# Designing a minibinder for a bacterial crossover junction endodeoxyribonuclease

The target is a bacterial crossover junction endodeoxyribonuclease.

Target sequence: MKIIGIDPGLSGGIAILDNKKVVSIFDMPVMAEGKKNKRQLNSAQLVVLIKENIRSDEEVAVIVEQVNAMPGQGVTSMFNFGQTFGAIKGVCAALELPIFFVRPSKWKKHFDLINSSKDSSRTKVIEMYPTLSNNLAKKKDVNKSDAILIARFYSETRLKDNN

Starting binder: QQPPLSEAAIAAIVSILAQVDEEEEQEEKQGGESAEERRRRLLNRAKELLGEETGLSDEEKERIRKIFQRVYANQ

The two are predicted to dock like this:
């Protein structure tokens, strides 16, 4: 069974697992919006990315971290985050994949990462998957590390429950 | 088995769910709204936007309504 873990947002990440094995990891695909350094989700590229990494005849589940814009952010930043989160949901929905959600605290508690530093996910993943150390060498790779743990959480909790 | 969704239907789904969540992040949460009430409100908003689409058949819209129902059932 393939499990797609998603850390949402423009700086987010995507991990594709076969049960507990990491098959592929990606940064969130983005494209330029207008003339400045503004970015937006490349939803067409996200569709292609997912379709190219799953077979039509295999069982697939998507698990997305359930987050909102942080309190106290400006109105424009809140709109942009909501738009991006909804678009990611929309891509998965349009591919008719089963979609599940998990709060950060729940998967972090499962891996004993509550009250850990932001970089603790990357350290945890490198311990679990030493062959990924080069793919996760930088602190910015916490996005892909979180995506792996989100997908791994589903494998350890939902597949153990026989779905 | 089932035919793939058209590119127009895919674009509509992405656009609608992006708009619903953009709007939700803007709104202050009302006191006393349960998770089920919130899901129903968001689903109804998505259906509203779908009803305004002009490039989709009634059959496509009905299939998309079922897709939205499944998405919000898990949220």
């Amino acid at each position: 069974m393939k499990i797609i873990g998603i850390d949402p947002g423009l700086s987010g990440g995507i991990a594709i697992l076969d049960n507990k094995k990491v098959v592929s990891i990606f940064d969130m695909p983005v494209m330029a919006e207008g003339k400045k350094n503004k970015r937006q989700l490349n939803s067409a590229q996200l569709v292609v990315l997912i379709k190219e990494n799953i077979r039509s005849d295999e069982e697939v589940a998507v698990i997305v971290e359930q987050v909102n814009a942080m309190p106290g952010q400006g109105v424009t930043s809140m709109f942009n985050f909501g738009q991006t989160f909804g678009a990611i949901k929309g891509v998965c929905a349009a591919l008719e994949l089963p979609i599940f959600f998990v709060r950060p605290s729940k998967w972090k508690k499962h891996f004993d990462l509550i009250n850990s530093s932001k970089d603790s996910s990357r350290t945890k993943v490198i311990e679990m998957y030493p062959t990924l150390s080069n793919n996760l060498a930088k602190k910015k790779d916490v996005n892909k590390s979180d995506a792996i743990l989100i997908a791994r959480f589903y494998s350890e909790t939902r597949l153990k429950d026989n779905n | 088995q089932q035919p793939p969704l058209s590119e127009a239907a895919i674009a509509a789904i992405v656009s609608i769910l992006a708009q619903v969540d953009e709007e939700e992040e803007q709104e202050e949460k009302q006191g006393g709204e349960s998770a089920e009430e919130r899901r129903r409100r968001l689903l109804n908003r998505a259906k509203e936007l779908l009803g305004e689409e002009t490039g989709l058949s009634d059959e496509e819209k009905e299939r998309i309504r079922k897709i939205f129902q499944r998405v919000y059932a898990n949220q």

All structures and changes in binding described here are computed, and none has been confirmed by measurement.

## 1. N74S

Binder N74, in helix 3, hydrogen-bonds to the backbone of target I99 and rests against F100. Does N74S favor or disfavor complex formation relative to the incumbent, the best design so far?

Prediction: Strongly disfavored, with no reliable binding pose. Serine may be too short to reach the target strand. The starting design remains the incumbent.

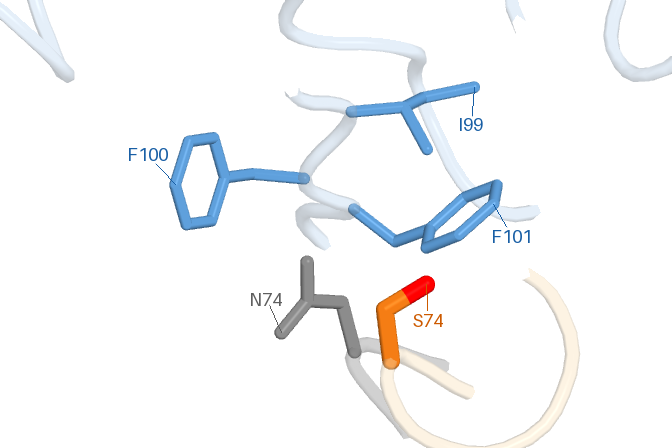
N74S beside target I99, F100 and F101, with the old side chain gray, the new one orange and target residues blue. Each close-up shows one of several predicted models, with close polar atoms joined by dashes; some don't hold up in repeat predictions, and the text doesn't count them.

## 2. V14L and A18M

In binder helix 1, V14 touches target A87, G90 and V91, while A18 touches Q83 and A87. Is a variant with V14L and A18M a stronger binder than the incumbent?

Prediction: No, much weaker, and its placement is uncertain. Larger side chains may hold the closely fitted helices apart, though either substitution could be responsible. Both are dropped.

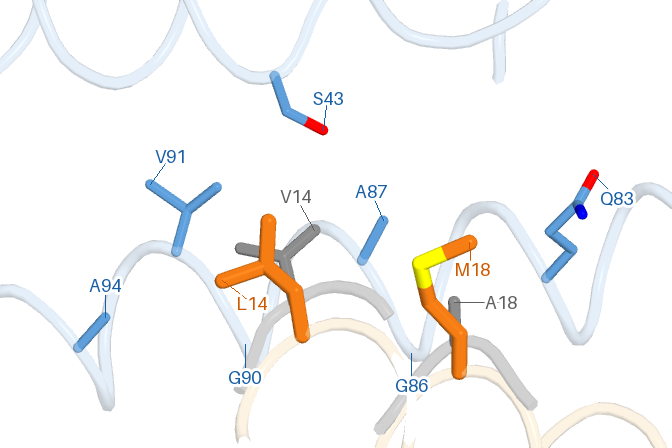
V14L and A18M near target Q83, A87, G90 and V91.

## 3. V14Q

Binder V14 lies on the nonpolar patch of target A87, G90 and V91. Does V14Q make the binder less sticky toward the target?

Prediction: Yes, far less sticky, with no dependable pose. Like leucine, glutamine may be too long here, and its amide would find few partners. Valine stays.

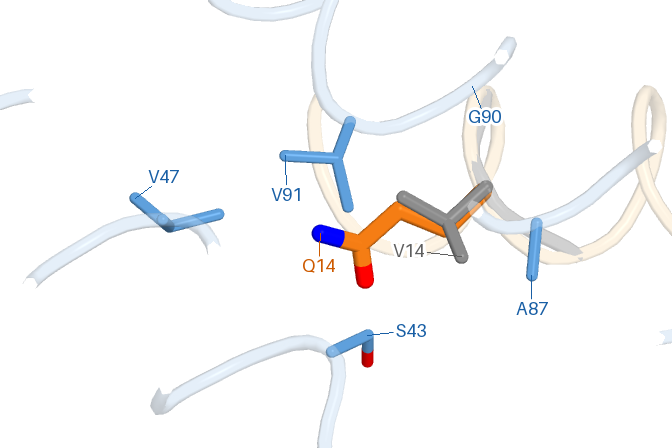
V14Q laid onto the earlier design's pose, near target A87, G90 and V91.

## 4. Q26I and S57T

Binder Q26, in helix 1, leans on target F79, while S57 sits in a loop without lasting target contact. Do Q26I and S57T together favor or disfavor the complex?

Prediction: Favored, and this variant becomes the incumbent. I26 touches target M78 as well as F79, while T57 stays out of the interface. Binder E22 gains a hydrogen bond to target Q83 and binder E25 reaches target F81, although binder R70 loses its salt bridge to target E96. Better hydrophobic packing at 26 is a plausible explanation, but neither substitution is tested alone.

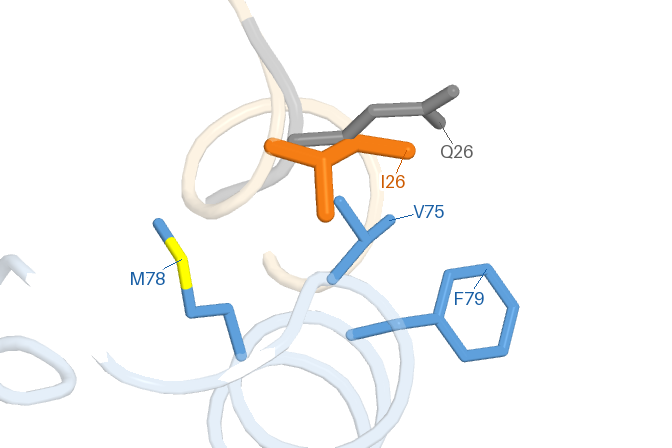
Q26I beside target V75, M78 and F79.

## 5. D21E and E25M

In binder helix 1, D21 touches target G82, hydrogen-bonds to the G86 backbone and forms a salt bridge with K89. Binder E25 lies against target N68, A69, F81 and G82, hydrogen-bonding to N68 and the A69 backbone. Do D21E and E25M give a stronger binder?

Prediction: Yes, stronger, and both join the incumbent. E21 keeps the salt bridge and adds packing against target F85 and K89, while M25 adds target M78. The hydrogen bonds to G86, N68 and A69 disappear, and binder R70 pairs with target E96 again. Added nonpolar contact may outweigh the lost bonds, though the credit cannot be divided.

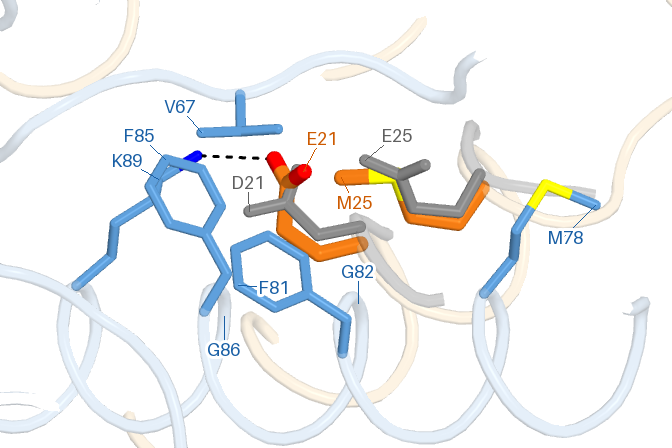
D21E and E25M among target M78, F81, G82, F85 and K89.

## 6. L5G and R38F

Binder L5, in the opening loop, touches target A94, while R38 in helix 2 has no persistent target contact. Is the binder less sticky with L5G and R38F?

Prediction: Yes, much less, and no convincing pose emerges. Glycine removes a hydrophobic side chain from the interface, but phenylalanine at 38 might also disturb the binder itself. Neither is kept.

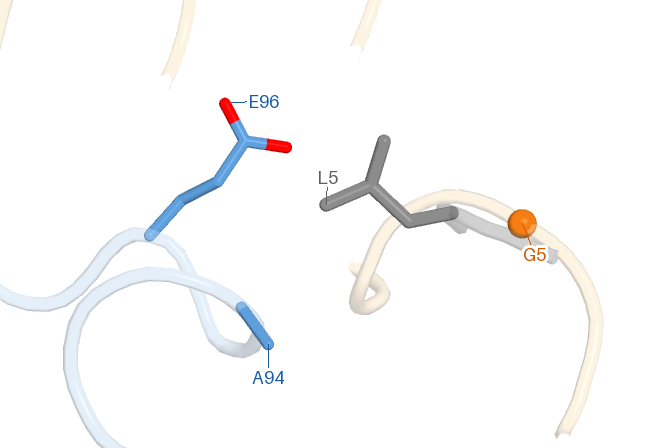
L5G near target A94 and E96.

## 7. L17R

Binder L17, in helix 1, sits against target K89 and G90. Is complex formation favored or disfavored by L17R?

Prediction: Heavily disfavored, leaving the pose unresolved. Arginine probably suffers from bringing a bulky, positive group into a snug site beside the target's lysine. Leucine stays.

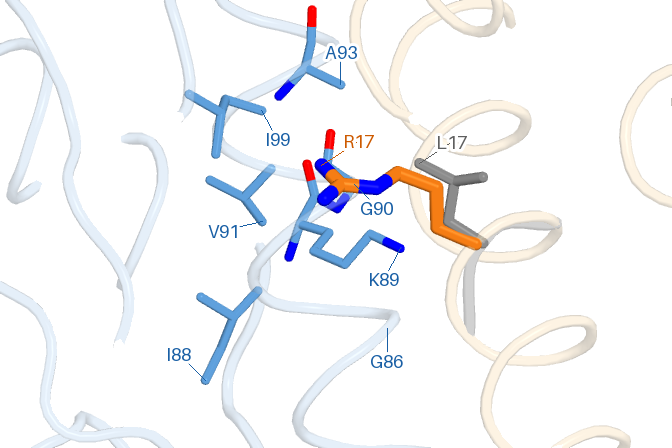
L17R laid onto the earlier design's pose, near target G86, K89 and G90.

## 8. I26F and N74L

Binder I26 covers target M78 and F79, and binder N74 bonds to the target I99 backbone beside F100. Does the variant with I26F and N74L bind more strongly than the incumbent?

Prediction: No, far more weakly, so it is set aside. F26 touches target V75 and F79 but not M78, which binder M25 also loses. L74 only grazes target I99. Like serine, leucine lacks asparagine's amide, so the lost hydrogen bond is a likely cost, though F26 may contribute.

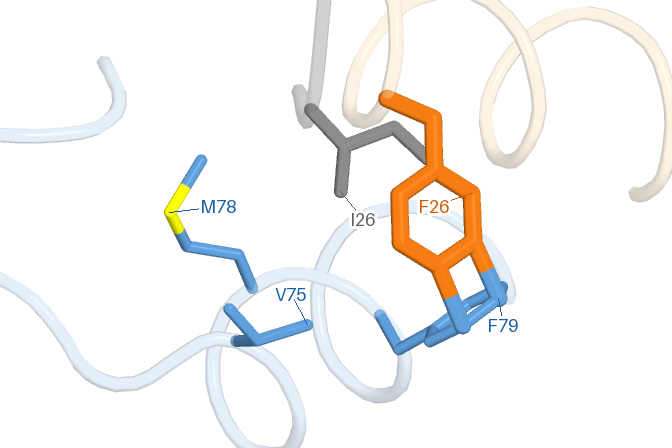
I26F beside target V75, M78 and F79.

## 9. I13T

Binder I13, in helix 1, rests on target G90 and A94. Does I13T reduce stickiness?

Prediction: No, the binder is about equally sticky. T13 touches the same residues, probably because threonine retains a branched shape and a methyl group. With no clear gain, the incumbent keeps isoleucine.

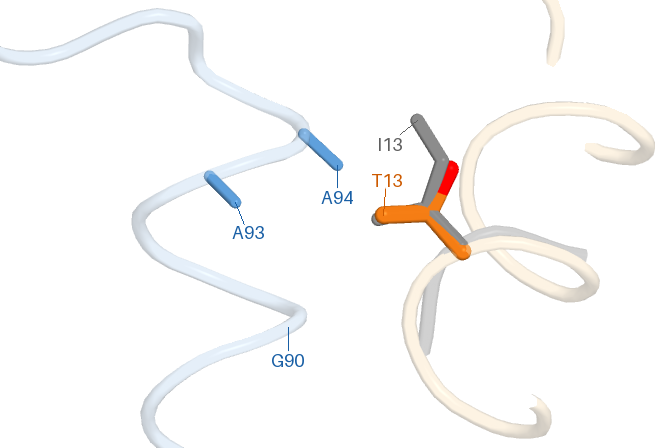
I13T beside target G90, A93 and A94.

## 10. I13G

Binder I13 again starts against target G90 and A94. Does I13G favor or disfavor association?

Prediction: Sharply disfavored, without a trustworthy pose. Unlike threonine, glycine offers no side chain to cover this patch, and it may loosen the helix. Isoleucine remains.

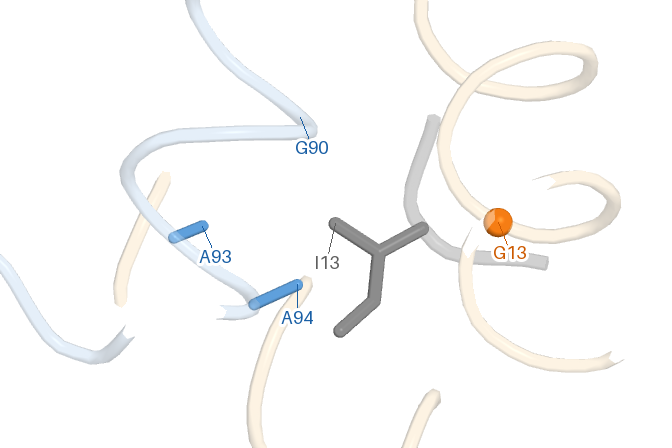
I13G beside target G90, A93 and A94.

## 11. E21R and Y72A

Binder E21 lies along target G82, F85 and G86 and pairs with K89, which Y72 in binder helix 3 only brushes. Do E21R and Y72A strengthen binding?

Prediction: No, they weaken it greatly, and the binder has no settled position. Reversing the charge at 21 probably turns attraction to target K89 into repulsion, while losing tyrosine could also affect the binder's fold. Both are discarded.

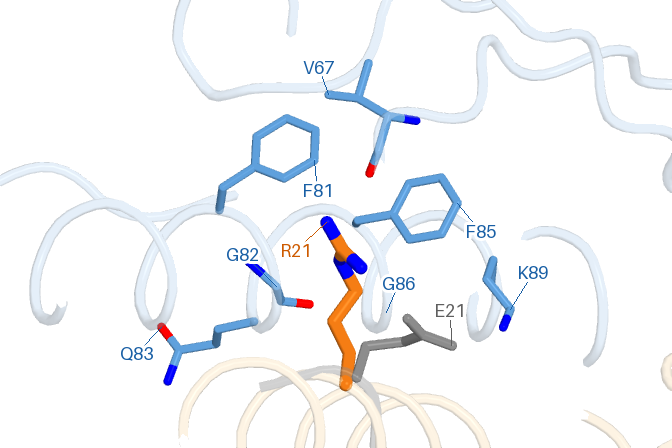
E21R laid onto the earlier design's pose, near target G82, F85, G86 and K89.

## 12. Q75N

Q75, the binder's last residue, hydrogen-bonds to target K89 and touches F101. Is the Q75N variant less sticky?

Prediction: Yes, less sticky, so glutamine stays. N75 still touches target F101 but loses the bond to K89, presumably because it is shorter. Binder N74 also loses its bond to target I99, and binder E21 its packing against target G82 and K89.

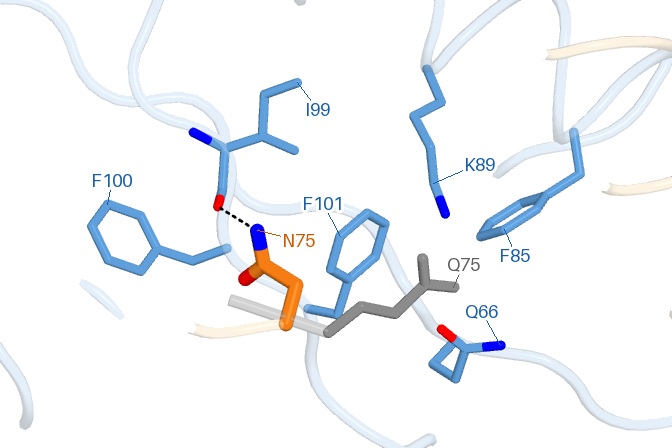
Q75N among target Q66, K89, I99 and F101.

## 13. E22G

Binder E22, in helix 1, lies against target F79 and Q83 and hydrogen-bonds to Q83. Is the complex favored or disfavored by E22G?

Prediction: Favored, making this the new incumbent. G22 only skims target F79, G82 and Q83, while binder L17 now reaches target G86. Removing the side chain may let the helices settle closer or spare the cost of burying a charge, though the contacts alone do not establish why.

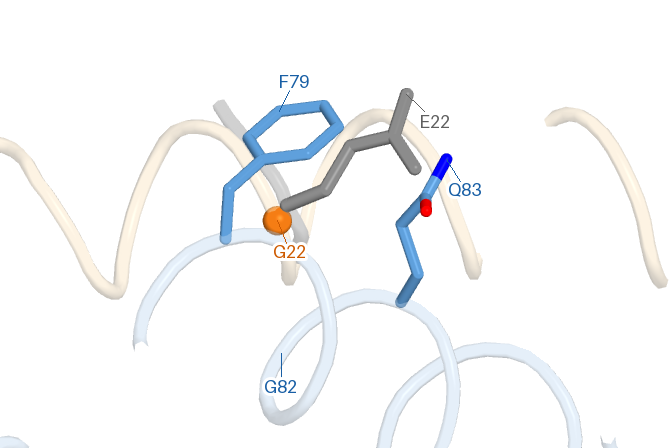
E22G beside target F79, G82 and Q83.

## 14. I10F and E23F

In binder helix 1, I10 touches target A94, and E23 makes only glancing contact with F79. Is a variant with I10F and E23F the stronger binder?

Prediction: No, it is much weaker and cannot be placed reliably. Either ring might crowd the interface, and their effects cannot be separated. The incumbent stands.

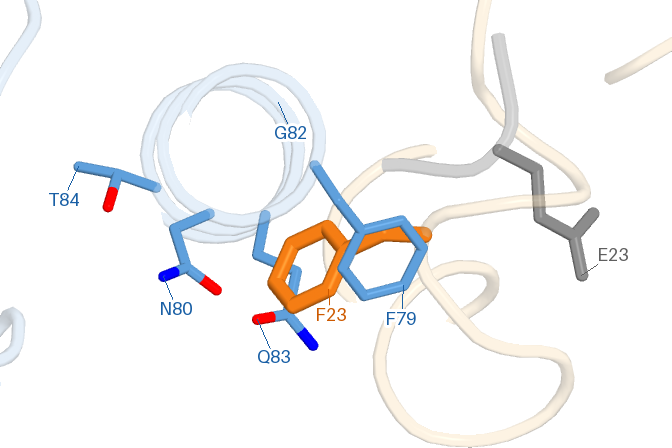
E23F laid onto the earlier design's pose, near target F79, N80 and Q83.

## 15. I13Y and L17Q

Binder I13 meets target G90 and A94, while binder L17 spans target G86, K89 and G90. Do I13Y and L17Q cost the binder stickiness?

Prediction: Yes, a great deal, and neither is retained. Both positions keep their neighbors, and Y13 adds target A93. Elsewhere, binder E21, M25 and V71 lose packing against target F85, N68 and K89, respectively. Tyrosine's bulk may shift the binder, or glutamine may be too polar for a site that also fares badly with arginine.

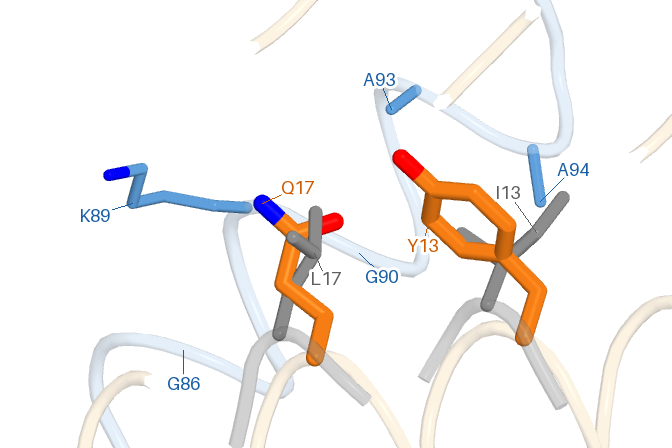
I13Y and L17Q against target G86, K89, G90, A93 and A94.

## 16. L5K and I26V

Binder L5 touches target A94, and binder I26 now contacts target V75, M78 and F79. Do L5K and I26V favor or disfavor complex formation?

Prediction: Strongly disfavored, with no credible pose, so both are dropped. Lysine puts a charge at a nonpolar contact and valine shortens the reach at 26. Either could weaken one end of the interface.

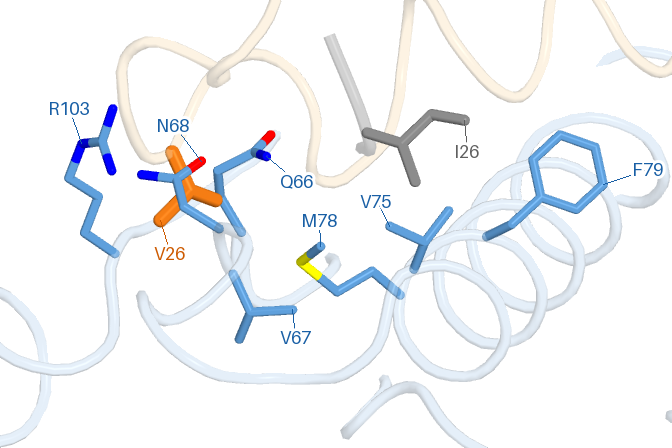
I26V laid onto the earlier design's pose, near target V75, M78 and F79.

## 17. A18L and G22Q

Binder A18 fits against target Q83 and A87, while binder G22 scarcely meets target F79, G82 and Q83. Do A18L and G22Q yield a stronger binder?

Prediction: No, a far weaker one, and the incumbent is unchanged. L18 loses target A87, although Q22 lies against F79, G82 and Q83 and hydrogen-bonds to the F79 backbone. Binder L17, M25 and I26 lose target G86, N68 and V75, respectively, while binder L5 and I13 gain target E96 and A93. Added bulk at either position may tilt the helix, consistent with the earlier results for A18M and E22G.

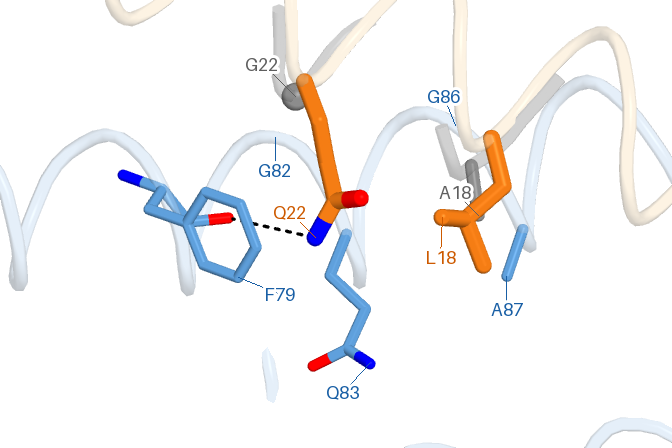
A18L and G22Q beside target F79, G82, Q83 and A87.

## What this target wants from a binder

The best design comes from variant 13 and carries D21E, E22G, E25M, Q26I and S57T. It is predicted to bind far better than the starting design, with a confidently modelled interface.

Final binder: QQPPLSEAAIAAIVSILAQVEGEEMIEEKQGGESAEERRRRLLNRAKELLGEETGLTDEEKERIRKIFQRVYANQ

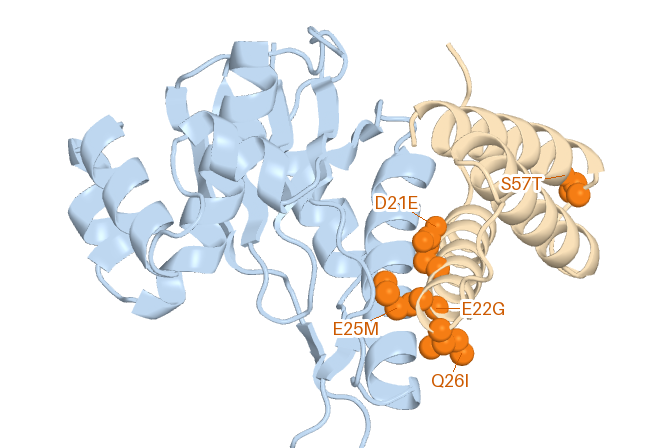
The final complex, with the target pale blue, the binder pale orange and side chains that differ from the start shown as orange spheres.

The predictions favor a binder helix that fits closely along the target's glycine- and alanine-rich stretch from G82 to A94. On the binder, that means nonpolar L5, I10, V14 and L17, a compact branched residue such as isoleucine or threonine at 13, and very small residues at 18 and 22. Further along, the favored design places hydrophobic M25 and I26 against the target patch around V75, M78, F79 and F81.

Polar contacts complete the modelled interface. Binder E21 supplies a negative charge for target K89, and binder R63 and R70 pair with target E96, next to packing from binder I67 and V71. The amides of binder N74 and Q75 appear to need their particular lengths to reach the target's I99 backbone and K89.

The predictions argue against extra bulk where the helices meet, positive charge beside target K89, glycine at binder position 13 and shorter side chains at 74 or 75. Lessons drawn from paired substitutions, including those at 5, 10, 18, 21, 25 and 26, remain less certain than those from single ones.